# Reading a minibinder's interface with TsaE

The target is bacterial TsaE, a protein involved in making the tRNA modification threonylcarbamoyladenosine.

Target sequence: MTERRNVNVRQTTETPEETAALGESLAEGLTPGDVVGLVGELGAGKTCFVKGVAAGLGVAGYVKSPSYTVINVYEGGRLPLYHIDLYRVSSSADFDSIGLEEYIYSEGISVIEWVDNVVGLESDCTVIVTLKYAEAEGAREIKIERVKSKE

The starting design is a helical minibinder of 73 residues: SPVTRNDMRIIMRHLKGSPGMQELFALFRRAREEGTRESYLEFIDAVERVYRESGIDSPEVARVIRDMRRRVQ

Co-folded model of the target and the binder:
């Protein structure tokens, strides 16, 4: 099985606002059913990026990760936004009970933090965003890749 | 895979909320793990069953079911 990836963005950001701006820019290109997977260490800017995506979709008032609830649903923008955080998912039973199929195969936008916590879930993503700490204080290295469907 | 992402989106658009959807999702996950013709046919049979029992008349879902069966062959 081969997935082909095209790197669309590779950029260093210096502030949370710049990281959010990248999320906002990505949102301009998102279409119904897009699934954005976020990979990065704690504090690398995943939630900041998601705030940008929410802003770019026109969602008002979004401020925090849904760690405890796993999924927050936001409407009111140009497409529904499903903000999913898999940080606390540690067993197959926990994952199966979430019912991600309802979101990732919907007409909305799914944005999944810690997507690499679940084996095989990256293959359901249409976009992968990797966020890493960079050398300069406050800086992040961000890579955005579009993922083509499996043959 | 005989089941494309677009197939799943069409299934969800029409059948979301129908009885049997949770079993359907479980069969889909199993088919993806096993990758066998039989496991995909079991999933496709479940989609057809949920569709038939839903009372929904959707040419789009009917077409998806037919196409998935053809690809499994």
């Amino acid at each position: 099985m081969t997935e082909r990836r095209n790197v669309n963005v590779r950029q260093t950001t210096e502030t949370p606002e710049e990281t959010a701006a990248l999320g906002e820019s990505l949102a301009e290109g998102l279409t119904p059913g897009d699934v954005v997977g976020l990979v990065g260490e704690l504090g690398a800017g995943k939630t900041c990026f998601v705030k940008g995506v929410a802003a770019g979709l026109g969602v008002a008032g979004y401020v925090k990760s849904p760690s405890y609830t796993v999924i927050n649903v936001y409407e009111g923008g140009r497409l529904p936004l499903y903000h999913i955080d898999l940080y606390r998912v540690s067993s197959s039973a926990d994952f199966d009970s979430i019912g991600l199929e309802e979101y990732i195969y919907s007409e909305g936008i799914s944005v999944i933090e810690w997507v690499d916590n679940v084996v095989g879930l990256e293959s359901d993503c249409t976009v992968i965003v990797t966020l890493k700490y960079a050398e300069a204080e406050g800086a992040r290295e961000i890579k955005i890749e579009r993922v083509k469907s499996k043959e | 895979s005989p089941v494309t992402r677009n197939d799943m989106r069409i299934i969800m658009r029409h059948l979301k909320g129908s009885p049997g959807m949770q079993e359907l999702f479980a069969l889909f996950r199993r088919a993806r793990e096993e990758g066998t013709r039989e496991s995909y046919l079991e999933f496709i049979d479940a989609v057809e069953r949920v569709y038939r029992e839903s009372g929904i008349d959707s040419p789009e879902v009917a077409r998806v079911i037919r196409d998935m069966r053809r690809r499994v062959q």

The site on TsaE includes the acidic residues Asp96, Glu101, Glu102, Glu107 and Asp124, along with Ile104, Tyr105 and a loop containing Pro32 and Gly33. All structures here are computed, and every verdict on binding comes from a prediction, not a measurement. Each step edits the binder and is compared with the incumbent, the best design so far.

## Step 1: Arg9→Glu/Phe25→Ile

Problem: What follows from Arg9→Glu in helix 1 together with Phe25→Ile in helix 2?

Solution: Predicted binding is greatly reduced, so the starting design stays. Arg9 forms a salt bridge with the target's Glu107, hydrogen-bonds to the Pro32 backbone and lies against Tyr105, while Phe25 rests on Glu101 and Glu102. The variant cannot be placed reliably. Glutamate facing Glu107 would plausibly be repelled, but either edit could contribute.

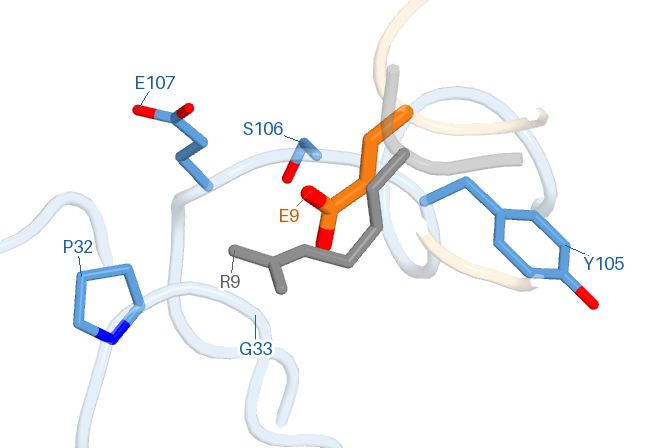
Arg9→Glu near target Pro32, Tyr105 and Glu107, with the old side chain gray, the new one orange and the target's residues blue. In every panel, a dashed line is a polar contact in that particular model; some don't hold up in repeat predictions, and the text doesn't count them.

## Step 2: Leu27→Ala/Glu33→Arg

Problem: How does the design fare with Leu27→Ala/Glu33→Arg, both in helix 2?

Solution: It ranks better and becomes the incumbent. Neither original residue has a lasting contact with TsaE, nor does Ala27, but Arg33 gains a salt bridge with the target's Asp96. Turning a negative charge positive beside an acidic surface is a likely explanation, although neither edit is tested alone.

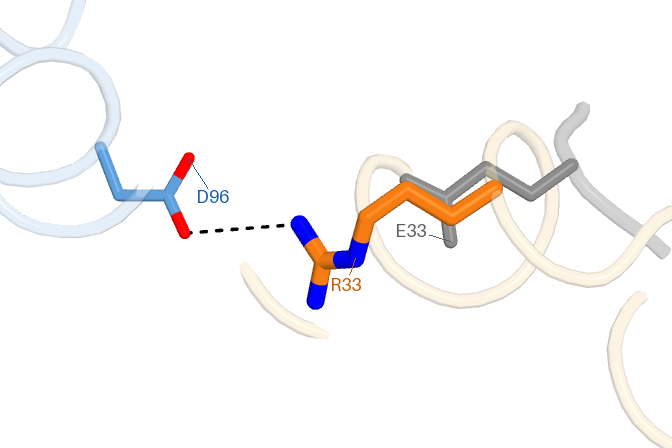
Glu33→Arg beside target Asp96.

## Step 3: Arg5→Phe/Arg32→Tyr

Problem: What do the aromatic replacements Arg5→Phe in helix 1 and Arg32→Tyr in helix 2 do?

Solution: The variant is predicted to bind far more weakly and is dropped. Arg5 hydrogen-bonds to the target backbone at Gly33 and Ile104 and leans on Tyr105. Arg32 hydrogen-bonds to Tyr105 and Ser123 and pairs with Asp124. No dependable binding arrangement emerges, perhaps because neutral rings cannot reproduce these polar links.

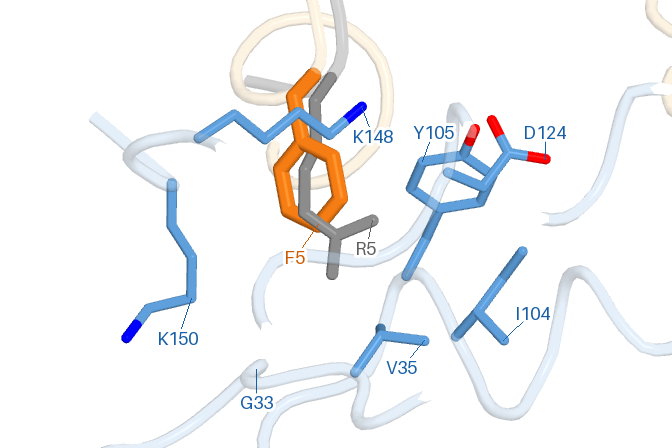
Arg5→Phe among target Gly33, Ile104, Tyr105 and Asp124.

## Step 4: Val3→Leu/Phe28→Asn

Problem: Where does Val3→Leu in the N-terminal loop, joined by Phe28→Asn in helix 2, leave the design?

Solution: It ranks worse, and the incumbent stands. Val3 only grazes the target's Glu151, and Leu3 finds no regular partner. Phe28 sits against Tyr105, which the smaller, polar Asn28 hardly reaches. The binder's Arg32 also trades its hydrogen bond to Tyr105 for one to the Gly120 backbone. Lost ring packing is the likelier cause.

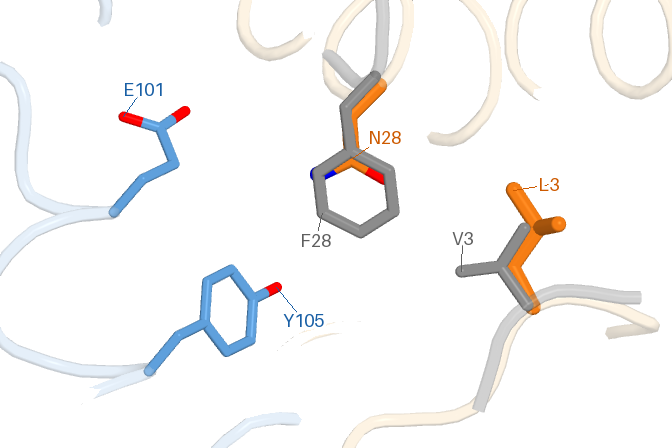
Phe28→Asn and Val3→Leu, with target Glu101 and Tyr105.

## Step 5: Val3→Ile/Arg29→Leu

Problem: What is the effect of Val3→Ile in the loop with Arg29→Leu in helix 2?

Solution: The pair is computed to be highly unfavorable and is discarded. Val3 is peripheral, whereas Arg29 forms salt bridges with the target's Asp96 and Glu101 and hydrogen-bonds to the Asp96 backbone. The variant's position on TsaE is uncertain. Suspicion falls on leucine, whose side chain offers neither charge nor hydrogen bonds.

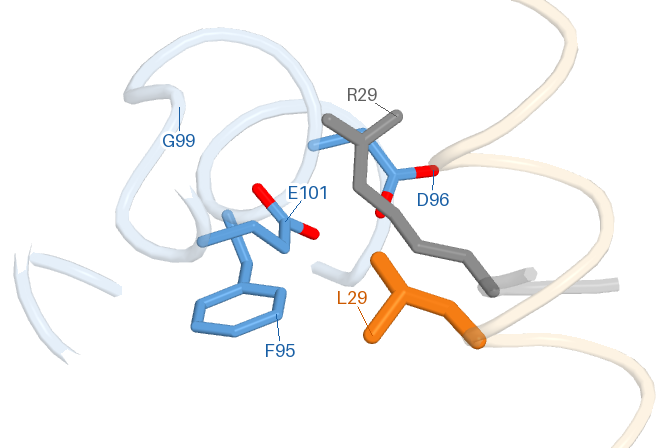
Arg29→Leu near target Asp96 and Glu101.

## Step 6: Ser58→Ala

Problem: Does Ser58→Ala, in a binder loop, change the prediction?

Solution: Predicted binding is essentially unchanged, and the edit is not kept. Neither serine nor alanine engages TsaE here, so the hydroxyl appears dispensable.

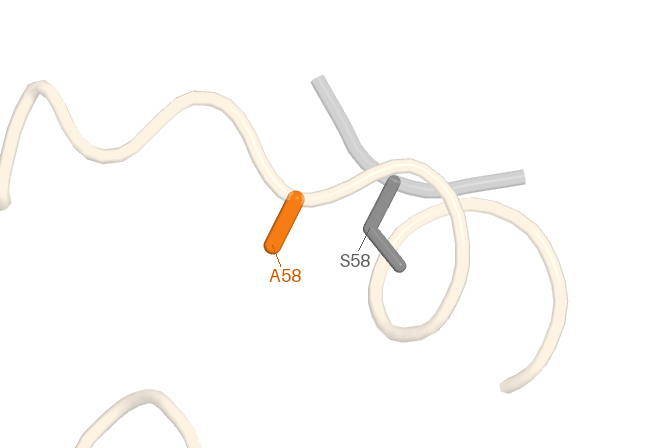
Ser58→Ala, with no target residue near enough to draw.

## Step 7: Ser1→Arg/Met8→Pro

Problem: What happens with Ser1→Arg at the N-terminus and Met8→Pro in helix 1?

Solution: The design ranks far worse and is set aside. Ser1 brushes the target's Glu151, while Arg1 holds no contact. Pro8 touches Tyr105 as Met8 does, but its neighbors shift. The binder's Arg5 loses Ile104 and Tyr105, Arg9 switches its backbone bonding from Pro32 to Gly33 and Ile104, and Met12 reaches Glu101. Proline lacks the amide hydrogen that a helix uses, so it may distort this segment.

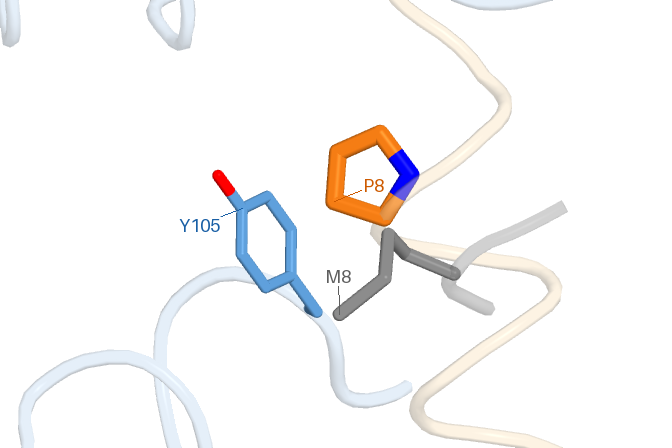
Met8→Pro against target Tyr105.

## Step 8: Phe28→Asp/Arg32→Ile

Problem: How does helix 2 respond to Phe28→Asp/Arg32→Ile?

Solution: Predicted binding is sharply reduced, so neither edit carries forward. The pair removes the ring that meets the target's Tyr105 and the arginine that links Tyr105, Ser123 and Asp124. No trustworthy pose results. Adding negative charge while removing positive charge probably suits this acidic site poorly.

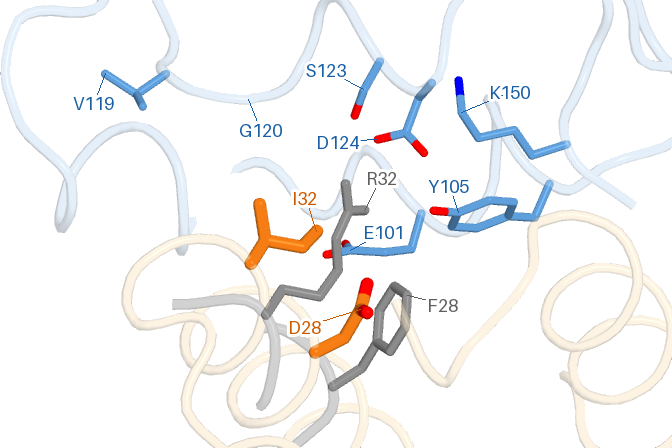
Phe28→Asp and Arg32→Ile near target Glu101, Tyr105, Ser123 and Asp124.

## Step 9: Phe25→Leu

Problem: What does Phe25→Leu in helix 2 do?

Solution: Predicted binding is improved, making this the new incumbent. Leu25 rests against the target's Glu101 just as Phe25 does. Elsewhere on the binder, Arg5 gains a hydrogen bond to the Asp124 backbone, Lys16 meets Glu102, and Met12 moves from Tyr105 to Glu101. Leucine may let the helices settle more comfortably. Size alone is not an established explanation, since isoleucine appears here only alongside the charge reversal of step 1.

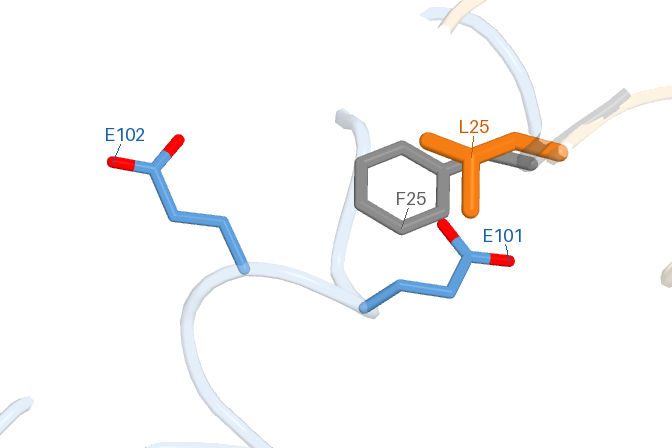
Phe25→Leu beside target Glu101 and Glu102.

## Step 10: Arg5→Lys/Met8→Ala

Problem: What comes of Arg5→Lys/Met8→Ala, both in helix 1?

Solution: The variant is predicted to bind much more weakly and is not retained. Arg5 bonds to the target backbone at Gly33, Ile104 and Asp124, and Met8 covers Tyr105. The modelled docking becomes unreliable. Lysine keeps the charge but lacks arginine's broad, hydrogen-bonding guanidinium group, and alanine has little reach. Either loss could matter.

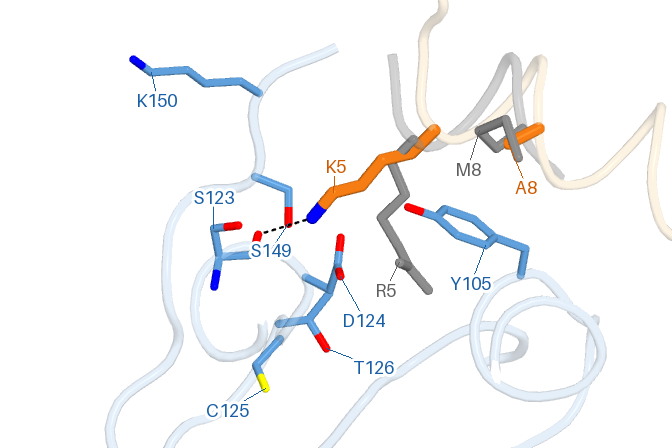
Arg5→Lys and Met8→Ala near target Tyr105, Asp124 and Thr126.

## Step 11: Phe28→Tyr/Arg63→Ala

Problem: How does Phe28→Tyr in helix 2, with Arg63→Ala in helix 4, compare?

Solution: It ranks about level, and the incumbent remains. Tyr28 preserves the ring's contacts with the target's Glu101 and Tyr105 and adds a hydrogen bond to Tyr105. The binder's Arg32 loses its own bond to that tyrosine, so the two changes may cancel, while Met12 regains contact with it. Position 63 does not engage TsaE in either form.

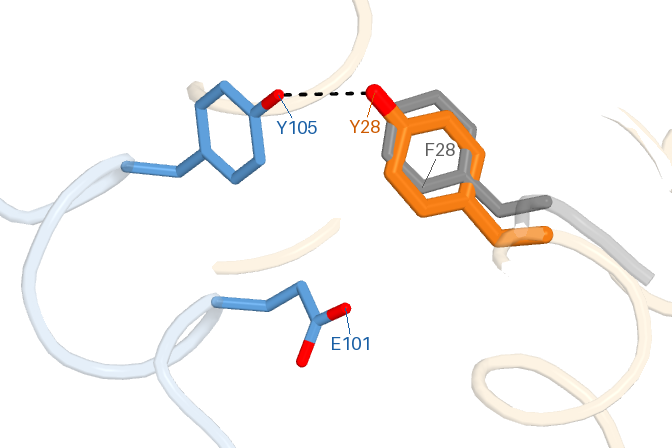
Phe28→Tyr with target Glu101 and Tyr105.

## Step 12: Arg5→Glu/Met8→Glu

Problem: What results from Arg5→Glu/Met8→Glu in helix 1?

Solution: The combination is computed to be strongly unfavorable and is abandoned. Glutamate cannot donate Arg5's hydrogen bonds to the target backbone, and it puts a charge where Met8 offers Tyr105 a nonpolar surface. The variant has no well-defined placement, and repulsion from the acidic site may add to the problem.

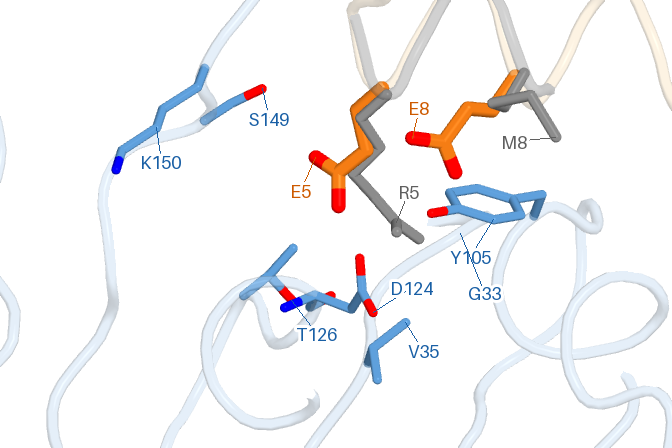
Arg5→Glu and Met8→Glu laid onto the earlier design's pose, near target Gly33, Tyr105 and Asp124.

## Step 13: Tyr40→Trp/Tyr51→His

Problem: What do Tyr40→Trp and Tyr51→His, both in helix 3, bring?

Solution: The design is predicted to bind more tightly and takes over as incumbent. Neither position makes sustained contact with TsaE, before or after. The binder's Met12 returns to the target's Tyr105, and Lys16 loses its contact and salt bridge with Glu102. These contacts do not explain the gain, though a change in the binder's own packing is possible.

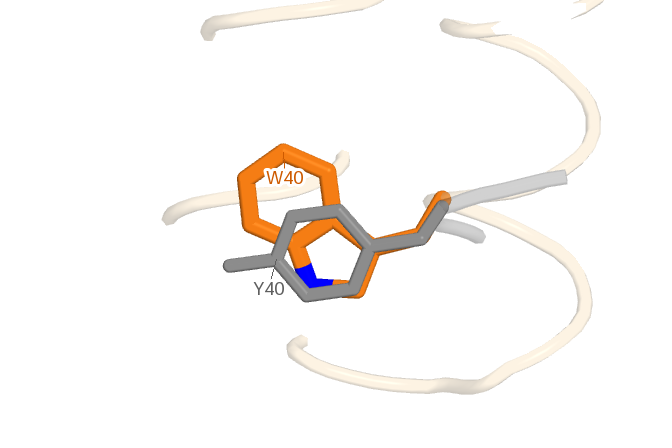
Tyr40→Trp, with no target residue within drawing distance.

## Step 14: Arg29→Leu

Problem: What does Arg29→Leu in helix 2 do on its own?

Solution: Predicted binding is greatly reduced, so arginine stays. Leu29 touches the target's Asp96 and Glu101 but cannot keep the salt bridge to Glu101, and the binder's Met12 slips off Tyr105. Filling the space is evidently not enough between these carboxylates. This edit could by itself account for step 5.

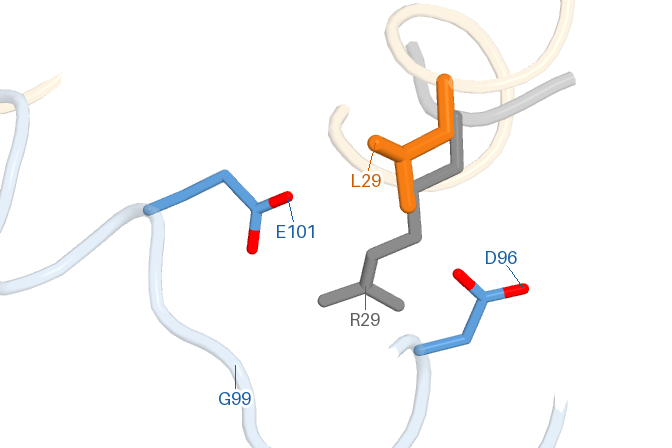
Arg29→Leu between target Asp96 and Glu101.

## Step 15: Arg5→Phe

Problem: How does Arg5→Phe in helix 1 fare alone?

Solution: It ranks far worse and is rejected. Phe5 lies against the target's Gly33, Tyr105 and Lys150, but the backbone hydrogen bonds to Gly33, Ile104 and Asp124 disappear. The binder's Arg9 also releases Pro32, and Met12 leaves Tyr105. New contacts from Asn6 to Glu151 and Lys16 to Glu102 do not compensate. This spot seems to need a hydrogen-bond donor with arginine's shape.

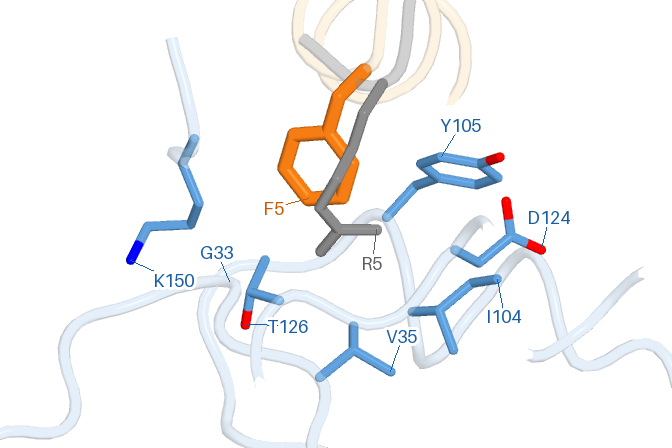
Arg5→Phe among target Gly33, Ile104, Tyr105, Asp124 and Lys150.

## Step 16: Met12→Leu/Phe28→Trp

Problem: What is the result of Met12→Leu in helix 1 with Phe28→Trp in helix 2?

Solution: The pair is computed to be unfavorable, leaving the incumbent in place. Leu12 keeps methionine's contact with the target's Tyr105 and adds Glu101, while Trp28 touches both, as Phe28 does. However, the binder's Arg9 loses its bond to the Pro32 backbone. The branched leucine or the larger ring may nudge helix 1, but their effects cannot be separated.

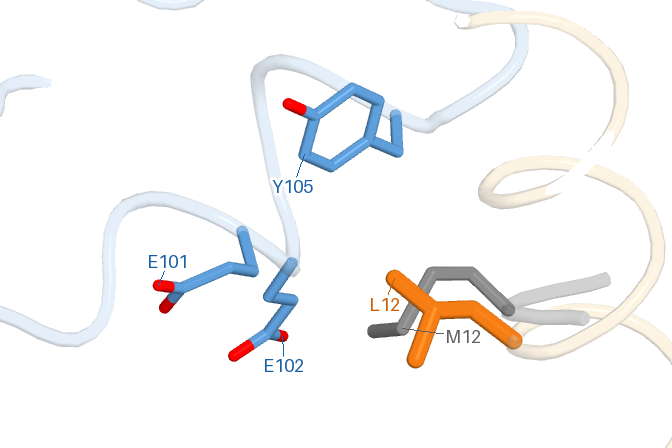
Met12→Leu near target Glu101, Glu102 and Tyr105.

## Step 17: Arg30→Ala/Glu42→Ala

Problem: What follows from Arg30→Ala in helix 2 and Glu42→Ala in helix 3?

Solution: Predicted binding is about the same, and the edits are not adopted. Neither position engages TsaE with either side chain, and a new contact between the binder's Lys16 and the target's Glu102 brings no clear benefit. An arginine's value appears to depend on having a partner.

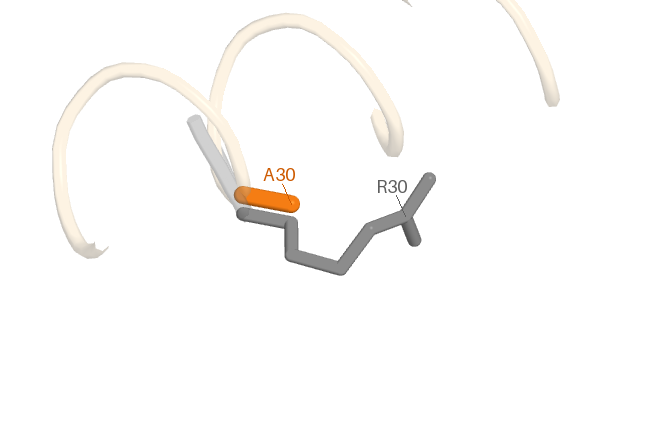
Arg30→Ala, with no target residue close enough to show.

## The resulting design

The overall best comes from step 13 and carries Phe25→Leu/Leu27→Ala/Glu33→Arg/Tyr40→Trp/Tyr51→His. It ranks far better than the start, with a confidently predicted interface.

Final sequence: SPVTRNDMRIIMRHLKGSPGMQELLAAFRRARREGTRESWLEFIDAVERVHRESGIDSPEVARVIRDMRRRVQ

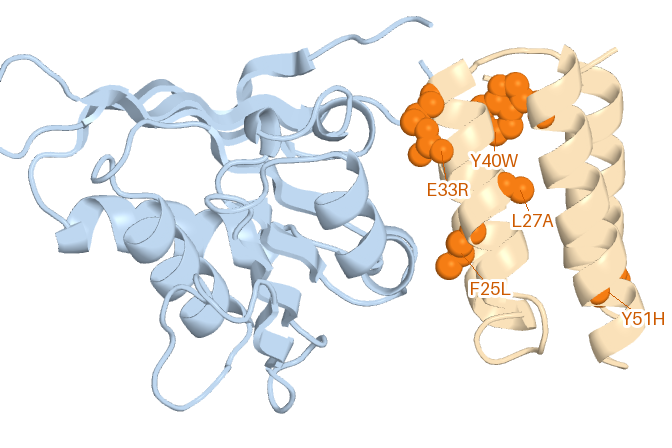
The whole final complex, with the target pale blue, the binder pale orange and the side chains that differ from the start as orange spheres.

## What TsaE wants from a binder

The predictions favor arginines with specific partners, arranged around nonpolar contacts with the target's Tyr105. The clearest cases are the binder's Arg5, which bonds to the Gly33, Ile104 and Asp124 backbone, and Arg29, which pairs with Glu101. Arg9 reaches Pro32 and Glu107, Arg32 pairs with Asp124, and Arg33 pairs with Asp96, although the evidence for these comes from combined edits.

Against Tyr105, the predictions favor keeping the binder's Met8, Met12 and a phenylalanine or tyrosine at position 28. At position 25, beside the target's Glu101, they prefer leucine to phenylalanine.

They argue against hydrophobic replacements for Arg5 or Arg29. Less directly, they also disfavor acidic residues facing the site, proline in helix 1, small polar residues at position 28, and treating lysine as equivalent to Arg5. Most edits away from the interface change little, but the helix 3 pair suggests that the supporting fold can also influence predicted binding.